# Fitting an antibody to an elongation factor-like protein

A methionine sits on a strand of our target, a greasy, flexible side chain at a site rich in lysines and acidic residues. The target is a translation elongation factor-like protein from Velamenicoccus archaeovorus, and the binder is an antibody Fv. Every structure and binding verdict here is computed rather than measured.

Target sequence: MAEKEIGVISHYFGKVSVGIIALNDTLKAGETIHIKGAHDDFMQKVESMQIEHADVKEAKKGDAVGIKVAHPVHEHDKVYKIIA

Starting design: VH: DVQLQESGPSLVKPSQTLSLTCSVTGDSVSNSRSSWIRKFPGNRLEYMGYVSVIGDLYYNPSLKSRISITRDTSKNQYYLDLNSVTTEDTATYYCANNFLEYWGQGTLVTVSA VL: DIVLTQSPATLSVTPGNSVSLSCRASQSVYNLLHWYQQKSHESPRLLIKYATVLESGIPSRFSGSGSGTDFTLSINSVETEDFGMYFCQQDFLDPWTFGGGTKLEIK

Here is the predicted structure of the unmutated complex.
């Protein structure tokens, strides 16, 4: 099982459980991500993604995407994509 | 709310192709991963495969030479074809969305001479 | 393939009592483990996702715990509508696999 770093958590909206990822690589809906930081270490599927409140199915390097997160996250947490 | 419904034959003869349809309401088939799962007699569940939101396919290696999953967004349906069936393919077949949050009612398919 | 082993195979309980159902994975699936309920003549229903996250609309008497290889579904104060089959499922590695199930029945 391989992982590829694709970005970092840039912000967390706790009231709605949304984490913002500043992407350094591509991300598609349905992929598995691993969020890791000083206090966070978990995996989840990406159910949906939003850019500026609009649903998107794919995102690219340089995008800031919002995703619903299964657990609280913190700024500077690294985000990895699982490569099969 | 998303709803899924399986349809197709309840009896298929050995060596034939099993073909099932999943009809989806409440959302577009293109907005979520479209999956097929089956439950054998004795309560064993097997994940068969999917077509992703962007059209990528995944097939369980145990079925890879026999399985085909397709979709038709204009009808809001997706399909299972399982070739060269045997009595071991007798099972209840389910369609399910995305990460298996919503499942169809299931349809029993018996493979018998 | 990742094998999910559920125990016990059958669990008899008097309504009002609490139970715990076990799921053990043959290798780590991290928190990518989900729990389903299937009652007689019904389709599976998602209860818990990501080991611990209660699905919307599921009663709070259901809870999940564990990570890695050992997982538990707990039902606090079992109600009569809770009887049926329970399955765990992992989606960490392809192929996605299910456990063999635990039957929860009235004592």
């Amino acid at each position: 099982m391989a992982e590829k770093e694709i970005g970092v958590i840039s912000h967390y909206f706790g009231k709605v459980s949304v984490g913002i990822i500043a992407l350094n690589d591509t991300l598609k809906a349905g992929e598995t991500i691993h969020i890791k930081g000083a206090h966070d270490d978990f995996m989840q599927k990406v159910e949906s993604m939003q850019i500026e409140h609009a649903d998107v199915k794919e995102a690219k390097k340089g995008d800031a995407v919002g995703i619903k997160v299964a657990h609280p996250v913190h700024e500077h947490d690294k985000v990895y994509k699982i490569i099969a | 709310d998303v709803q899924l419904q399986e349809s197709g034959p309840s009896l298929v003869k050995p060596s034939q192709t099993l073909s099932l349809t999943c009809s989806v309401t409440g959302d577009s088939v293109s907005n979520s991963r479209s999956s097929w799962i089956r439950k054998f007699p004795g309560n064993r569940l097997e994940y068969m495969g999917y077509v992703s939101v962007i059209g990528d396919l995944y097939y369980n290696p145990s079925l890879k030479s026999r399985i085909s999953i397709t979709r038709d967004t204009s009808k809001n349906q997706y399909y299972l074809d399982l070739n060269s069936v045997t009595t071991e393919d007798t099972a209840t077949y389910y369609c399910a969305n995305n990460f298996l949050e919503y499942w169809g009612q299931g349809t029993l398919v018996t493979v018998s001479a | 393939d990742i094998v999910l082993t559920q125990s016990p195979a059958t669990l008899s309980v008097t309504p009002g009592n609490s139970v715990s159902l076990s799921c053990r994975a043959s290798q780590s699936v991290y928190n990518l483990l989900h729990w389903y309920q299937q009652k007689s003549h019904e389709s599976p229903r998602l209860l818990i996702k990501y080991a611990t996250v209660l699905e919307s609309g599921i009663p709070s008497r259901f809870s999940g715990s564990g990570s890695g290889t050992d997982f538990t579904l707990s039902i606090n104060s079992v109600e009569t509508e809770d009887f049926g089959m329970y399955f765990c499922q992992q989606d960490f590695l392809d192929p996605w696999t299910f456990g063999g199930g635990t039957k929860l029945e009235i004592k």

Numbering runs sequentially along each chain. Antibody residues carry VH or VL, and all others belong to the target. The starting design is our first running best.

## Trial 1

Q: VH Phe99 in CDR-H3 rests on Gly30, Lys45, Val46 and Glu47, and VL Phe92 in CDR-L3 on Met1 and Met43. Does VH Phe99Trp/VL Phe92Tyr increase predicted binding, decrease it or leave it unchanged?

A: It decreases it sharply, and no reliable pose emerges. Both rings grow and gain a polar group, which either spot might resist.

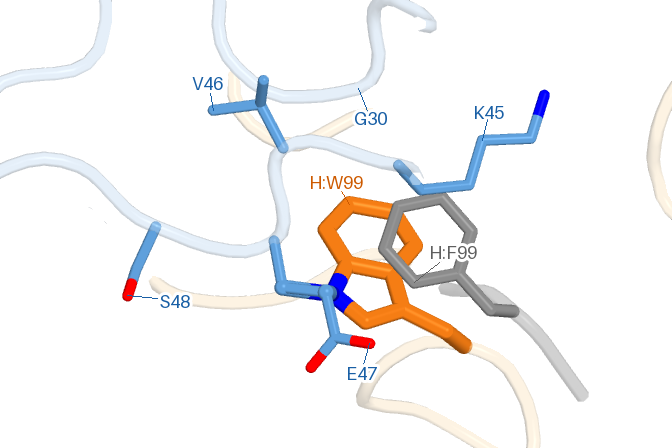
VH Phe99Trp beside Gly30, Lys45 and Glu47, with the old side chain gray, the new one orange and target residues blue. The close-ups each come from a single predicted structure, whose polar contacts are dashed; the text goes by what most predictions agree on, which may be fewer bonds.

## Trial 2

Q: VH Asn98 grazes Glu47, while VL Asn31 in CDR-L1 lies against Met43 and hydrogen-bonds to its backbone. Is VH Asn98Tyr/VL Asn31Ser predicted to be at least as good as the running best?

A: No, it falls short, and its placement is uncertain. Serine may be too short to reach that backbone, though the tyrosine could also be responsible.

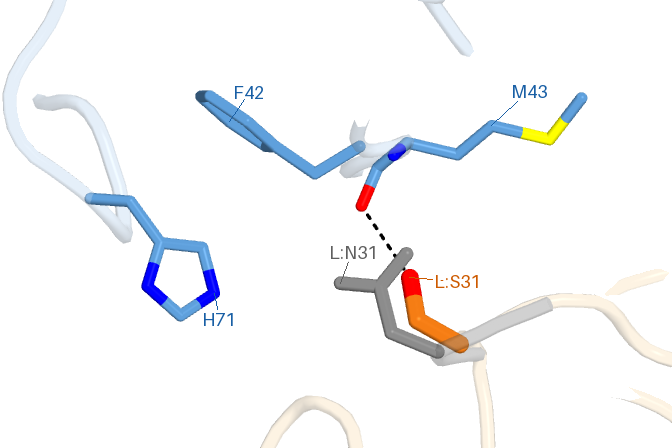
VL Asn31Ser with Phe42, Met43 and His71.

## Trial 3

Q: VH Val53 in CDR-H2 touches Ala29, and VL Thr52 in CDR-L2 only brushes His71. How does VH Val53Trp/VL Thr52Phe look for binding?

A: Promising: predicted binding improves, making this the running best. The tryptophan covers Ala29, Gly30 and Lys57, the phenylalanine settles against His71, and VH Arg33 no longer sits near the like-charged Lys45. Any of these could help.

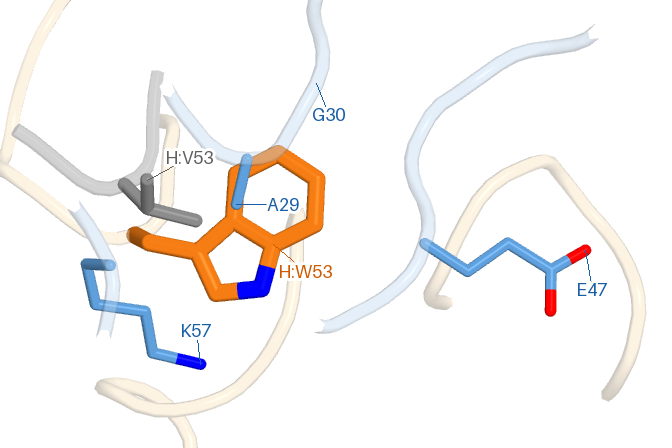
VH Val53Trp with Ala29, Gly30, Glu47 and Lys57.

## Trial 4

Q: VH Ile54 skims Lys57 and Glu58, VH Glu101 lies near Glu47, VL Asn31 holds Met43, and VL Asp91 meets Lys45 through packing and its own backbone hydrogen bond. Does VH Ile54Gly/VH Glu101Asp/VL Asn31Ser/VL Asp91Ala gain or lose predicted affinity?

A: It loses a great deal, with no dependable pose. All four side chains shrink, probably giving up contact while leaving an acid near Glu47.

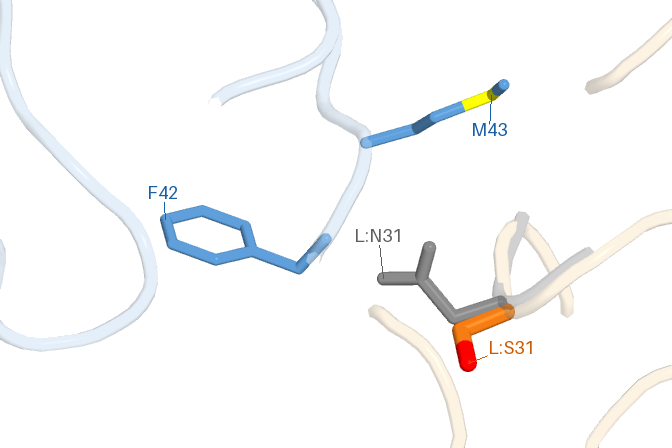
VL Asn31Ser overlaid on the earlier pose, with Phe42 and Met43.

## Trial 5

Q: VH Glu101 faces the similarly charged Glu47, and VL Asp91 lies against Lys45. Would VH Glu101Lys/VL Asp91Trp outcompete the running best?

A: No, it is predicted to lose badly and finds no convincing position. Lysine should complement Glu47, so suspicion falls on the bulky tryptophan displacing an acid beside Lys45, but neither is tested alone.

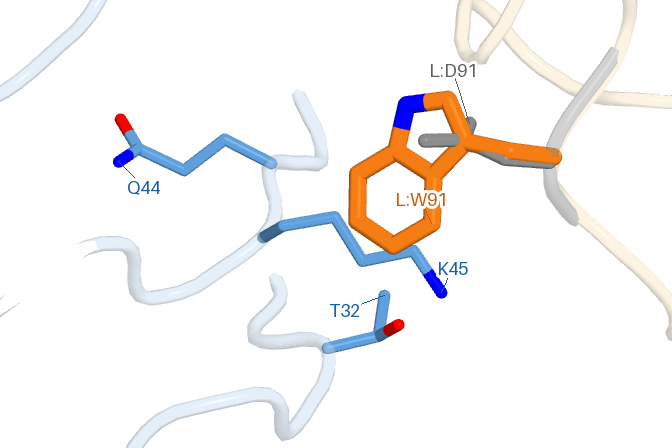
VL Asp91Trp overlaid on the earlier pose, with Thr32, Gln44 and Lys45.

## Trial 6

Q: VH Phe99 contacts Gly30, Lys45 and Glu47, and VL Tyr30 leans on Met43. How would we classify the effect of VH Phe99Trp/VL Tyr30Arg on predicted binding?

A: As a large decrease, without a trustworthy pose. Tryptophan at VH 99 has now appeared in two steep losses, hinting at limited room. Arginine may also be a poor partner for methionine.

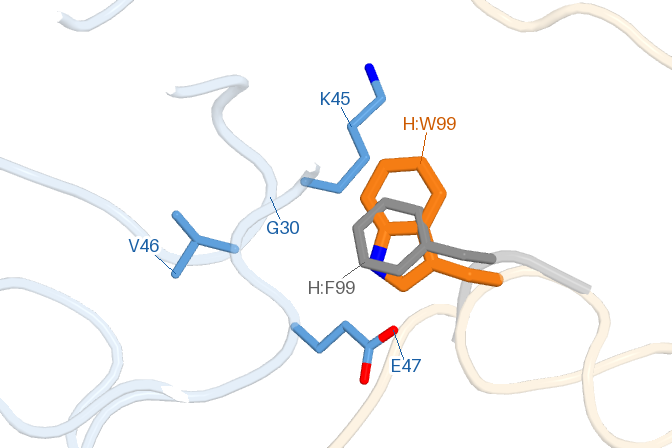
VH Phe99Trp overlaid on the earlier pose, with Gly30, Lys45, Val46 and Glu47.

## Trial 7

Q: In CDR-H1, VH Asn31 just reaches Lys57 and VH Arg33 just reaches Gly30. VH Glu101 still faces Glu47, and VL Tyr30 rests on Met43. Does VH Asn31Trp/VH Arg33Gln/VH Glu101Arg/VL Tyr30Phe meet the bar set by the running best?

A: Yes, it is predicted to surpass it, and all four carry forward. The tryptophan spreads over Asp55, Val56 and Lys57, and the new arginine forms a salt bridge with Glu47. The phenylalanine keeps Met43, while the glutamine makes no lasting contact.

Elsewhere, VL Tyr50 gains a hydrogen bond to Glu47 and VH Trp53 leaves Gly30. Broader packing and turning repulsion into attraction are the likeliest benefits.

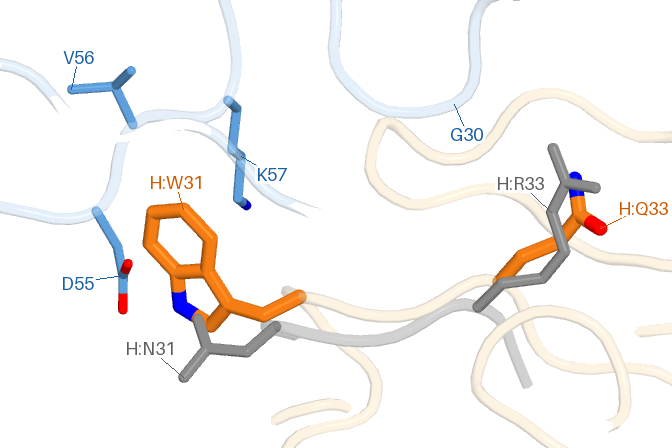
VH Asn31Trp/VH Arg33Gln with Gly30, Asp55, Val56 and Lys57.

## Trial 8

Q: VL Tyr50 touches Gln44, Lys45, Glu47 and Ala70, hydrogen-bonding to Glu47 and the Lys45 backbone. VL Asp91 also holds Lys45. What is the binding outlook for VL Tyr50Trp/VL Asp91Gly?

A: Very poor; predicted binding deteriorates steeply. The antibody adopts a different pose in which neither new residue keeps steady contact. Disturbing two partners of Lys45 may undo the original register.

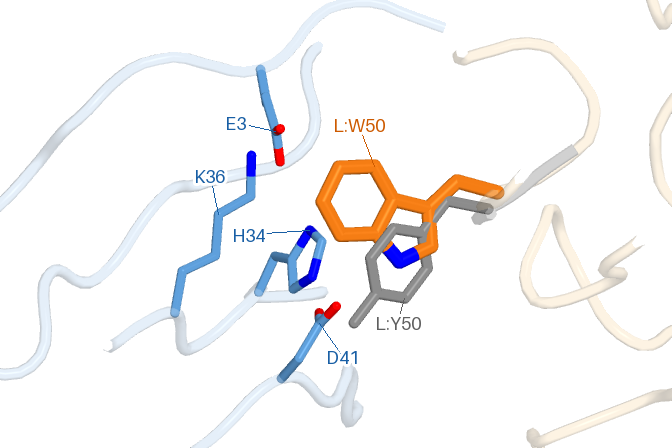
VL Tyr50Trp with the old binder laid onto the new pose, near Glu3, His34, Lys36 and Asp41.

## Trial 9

Q: VH Trp53 now lies on Ala29, Glu47 and Ser48, and VL Asp91 on Lys45. Does VH Trp53Ser/VL Asp91Glu gain or lose affinity?

A: Neither; predicted affinity is roughly conserved, and the running best stays. The serine's backbone hydrogen-bonds to Lys57. The glutamate lacks the old backbone bond but still touches Lys45, joined by VL Trp96. Keeping the negative charge may be enough, or the replacements may offset each other.

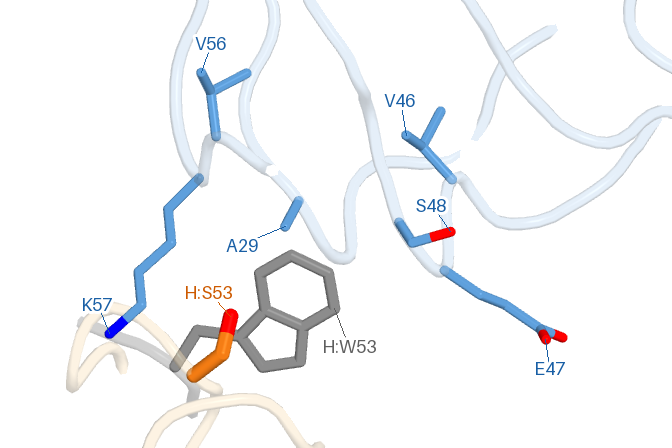
VH Trp53Ser with Ala29, Glu47, Ser48 and Lys57.

## Trial 10

Q: VL Leu32 sits against Met43 and Gln44, and VL Phe92 against Met1 and Met43. Would VL Leu32Asn/VL Phe92Trp beat the running best to the target?

A: No, it would be expected to lose by a wide margin, and no credible pose appears. A polar amide and a larger ring could each spoil the nonpolar fit around Met43.

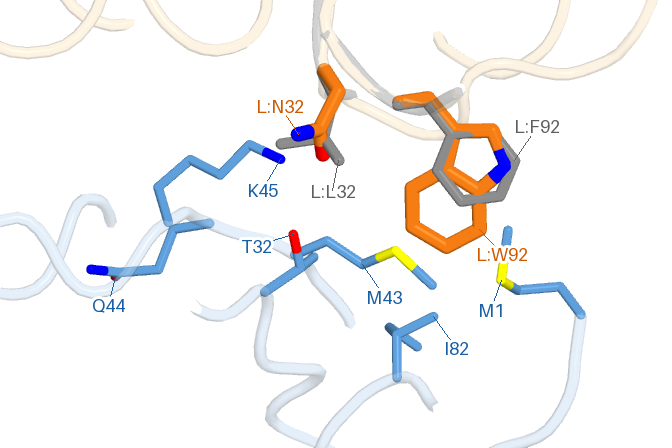
VL Leu32Asn/VL Phe92Trp overlaid on the earlier pose, with Met1, Met43, Gln44 and Lys45.

## Trial 11

Q: VL Phe30 covers Met43, while VL Tyr50 spans Gln44, Lys45, Glu47 and Ala70 with two hydrogen bonds. Is predicted binding raised, lowered or unchanged by VL Phe30Tyr/VL Tyr50Lys?

A: Greatly lowered, with the pose unresolved. Earlier designs accommodate tyrosine at VL 30, so the lysine is the likelier cause. It removes a ring and hydroxyl and brings positive charge toward Lys45.

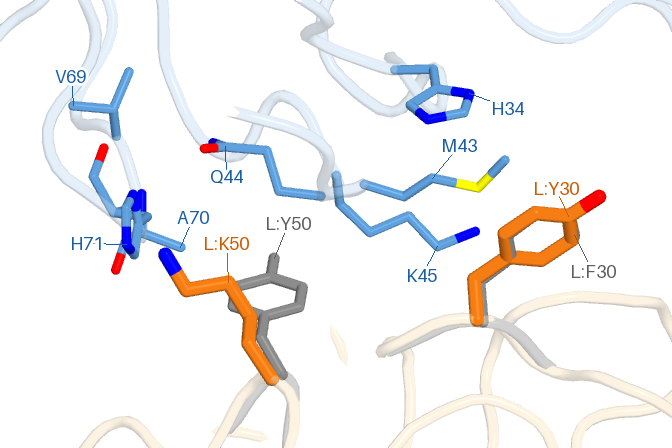
VL Phe30Tyr/VL Tyr50Lys overlaid on the earlier pose, with Met43, Gln44, Lys45 and Ala70.

## Trial 12

Q: The VH Ser30 backbone bonds to Lys57. VL Asn31 touches Phe42 and bonds to Met43, VL Leu32 contacts Met43 and Gln44, and VL Asp91 holds Lys45. Can VH Ser30Trp/VL Asn31Asp/VL Leu32Thr/VL Asp91Gly at least match the running best?

A: No, its predicted binding falls far short, and it cannot be placed reliably. Aspartate lacks asparagine's side-chain hydrogen-bond donor, and threonine and glycine offer less surface, but the blame cannot be divided among the four.

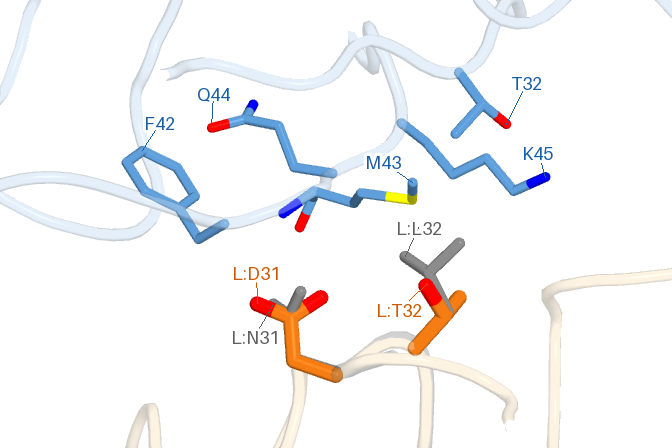
VL Asn31Asp/VL Leu32Thr overlaid on the earlier pose, with Phe42, Met43, Gln44 and Lys45.

## Trial 13

Q: VH Trp53 rests on Ala29, Glu47 and Ser48. How does VH Trp53Val, restoring the starting residue, look for binding?

A: Encouraging: predicted binding improves, and this becomes the running best. Valine nestles against Ala29 and Lys57. The contacts don't fully explain the gain, though a compact residue may fit better now that VH Trp31 also occupies this region. Tryptophan's share in the trial 3 gain remains unknown.

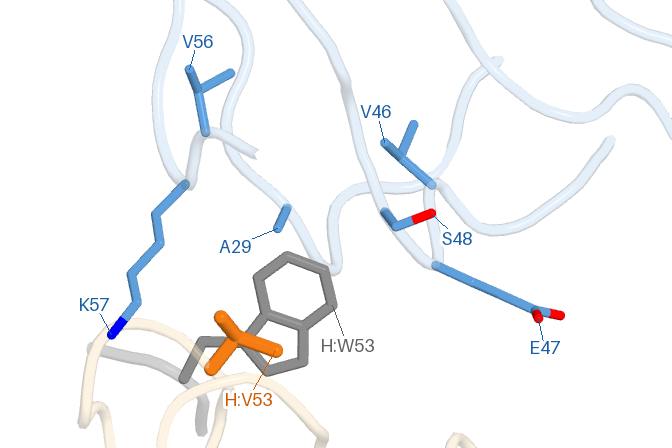
VH Trp53Val with Ala29, Glu47, Ser48 and Lys57.

## Trial 14

Q: VH Asn98 is at the fringe of Glu47, and VL Phe52 lies on His71. Which way does affinity move with VH Asn98Arg/VL Phe52Met?

A: It gains predicted affinity, and both are kept. The arginine only grazes Glu47, and the methionine preserves the His71 contact. VH Ser30 adds a hydrogen bond to Lys57 and VH Ile54 reaches Lys28, while VL Tyr50 loses its Glu47 bond and VL Val53 leaves Ala70. Extra positive charge near Glu47 or a subtle reseating might be responsible.

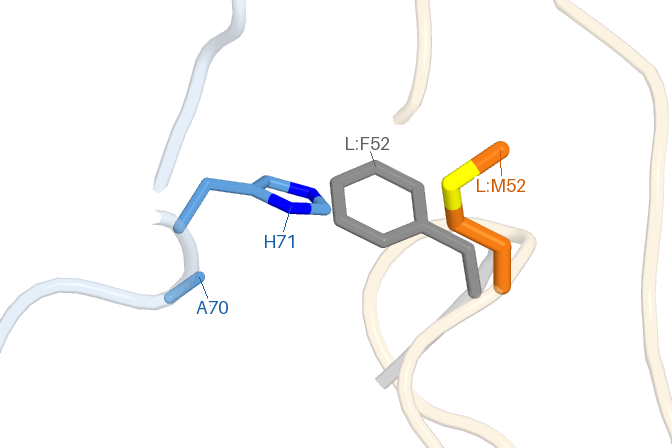
VL Phe52Met with Ala70 and His71.

## Trial 15

Q: VH Trp31 covers Asp55, Val56 and Lys57, and VH Arg101 pairs with Glu47. Would VH Trp31Asn/VH Arg101Lys win a contest with the running best?

A: No, it is predicted to lose heavily. Asparagine scarcely reaches Lys57, lysine makes no steady contact, and VH Ser30 loses its added bond. This supports the reading of trial 7 and suggests that positive charge alone may not replace arginine's reach.

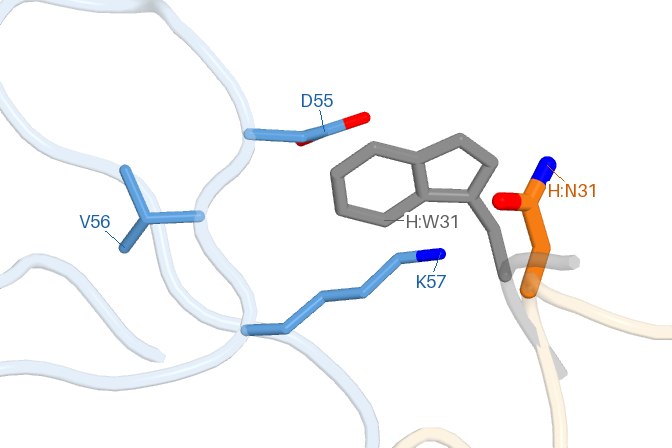
VH Trp31Asn with Asp55, Val56 and Lys57.

## Trial 16

Q: VL Leu32 presses against Met43. Does VL Leu32Ile strengthen predicted binding, weaken it or leave it alone?

A: It weakens it. Isoleucine still touches Met43, but across the interface VH Ser30 loses its added bond to Lys57. Branching closer to the backbone may shift how the antibody sits.

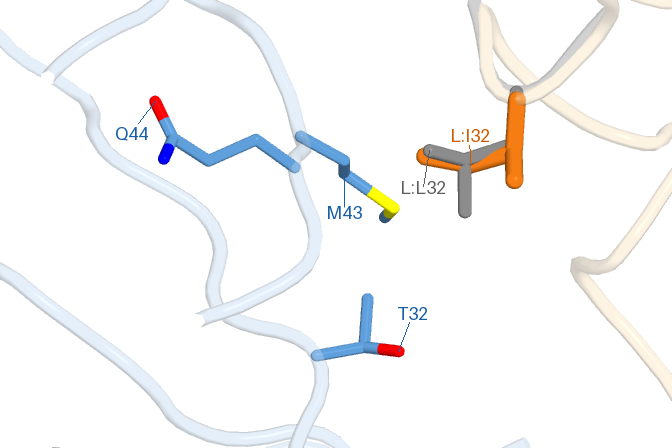
VL Leu32Ile with Thr32, Met43 and Gln44.

## Trial 17

Q: VL Leu93 in CDR-L3 makes only glancing contact with Met1. Does VL Leu93Thr hold up against the running best?

A: Yes, it roughly matches it in predicted binding, though it is not carried forward. Threonine is just as peripheral, so this position probably contributes little.

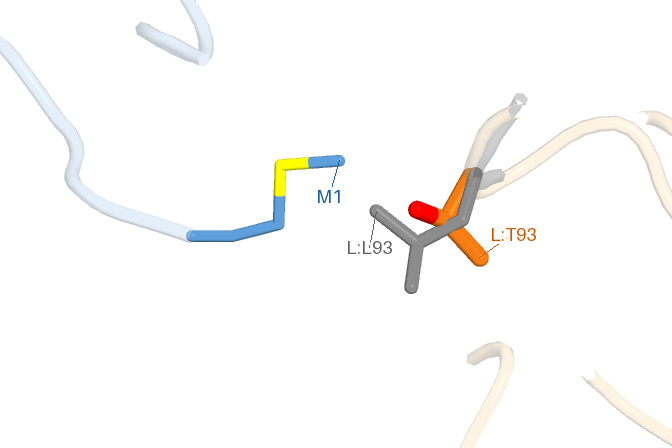
VL Leu93Thr with Met1.

## What this target wants

The best design overall comes from trial 14, with a confidently modelled interface and far better predicted binding than the start. It carries VH Asn31Trp/VH Arg33Gln/VH Asn98Arg/VH Glu101Arg/VL Tyr30Phe/VL Thr52Met.

Final design: VH: DVQLQESGPSLVKPSQTLSLTCSVTGDSVSWSQSSWIRKFPGNRLEYMGYVSVIGDLYYNPSLKSRISITRDTSKNQYYLDLNSVTTEDTATYYCANRFLRYWGQGTLVTVSA VL: DIVLTQSPATLSVTPGNSVSLSCRASQSVFNLLHWYQQKSHESPRLLIKYAMVLESGIPSRFSGSGSGTDFTLSINSVETEDFGMYFCQQDFLDPWTFGGGTKLEIK

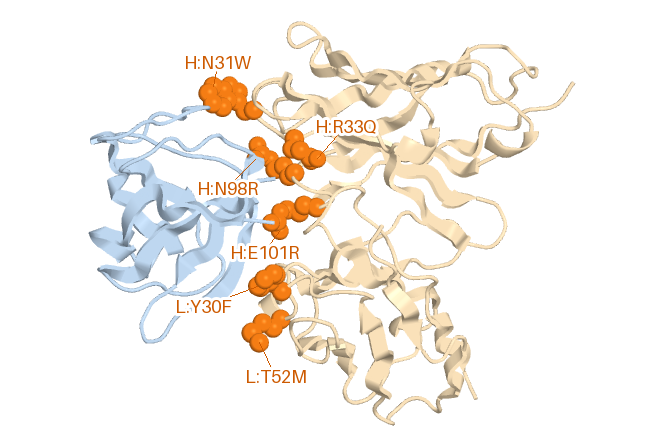
The final complex, with the target pale blue, the binder pale orange and side chains that differ from the start as orange spheres.

Around Met43, the predictions favor a close nonpolar fit from VL Phe30, VL Leu32 and VL Phe92, with VL Asn31 bonding to the target backbone. Near Lys45 they favor VH Phe99, VL Tyr50 and an acid at VL 91. Glu47 suits arginine at VH 101, and His71 accepts methionine or phenylalanine at VL 52. The loop from Asp55 to Lys57 suits a broad tryptophan at VH 31, supported by VH Ser30's hydrogen bonds and compact VH Val53.

Most of these preferences are inferred from combined replacements. The predictions argue most directly against isoleucine at VL 32 and, in the later design, tryptophan at VH 53. They also discourage enlarging the rings at VH 99 or VL 92, replacing VL Tyr50, shortening VL Asn31, removing the acid at VL 91, or leaving an acid opposite Glu47.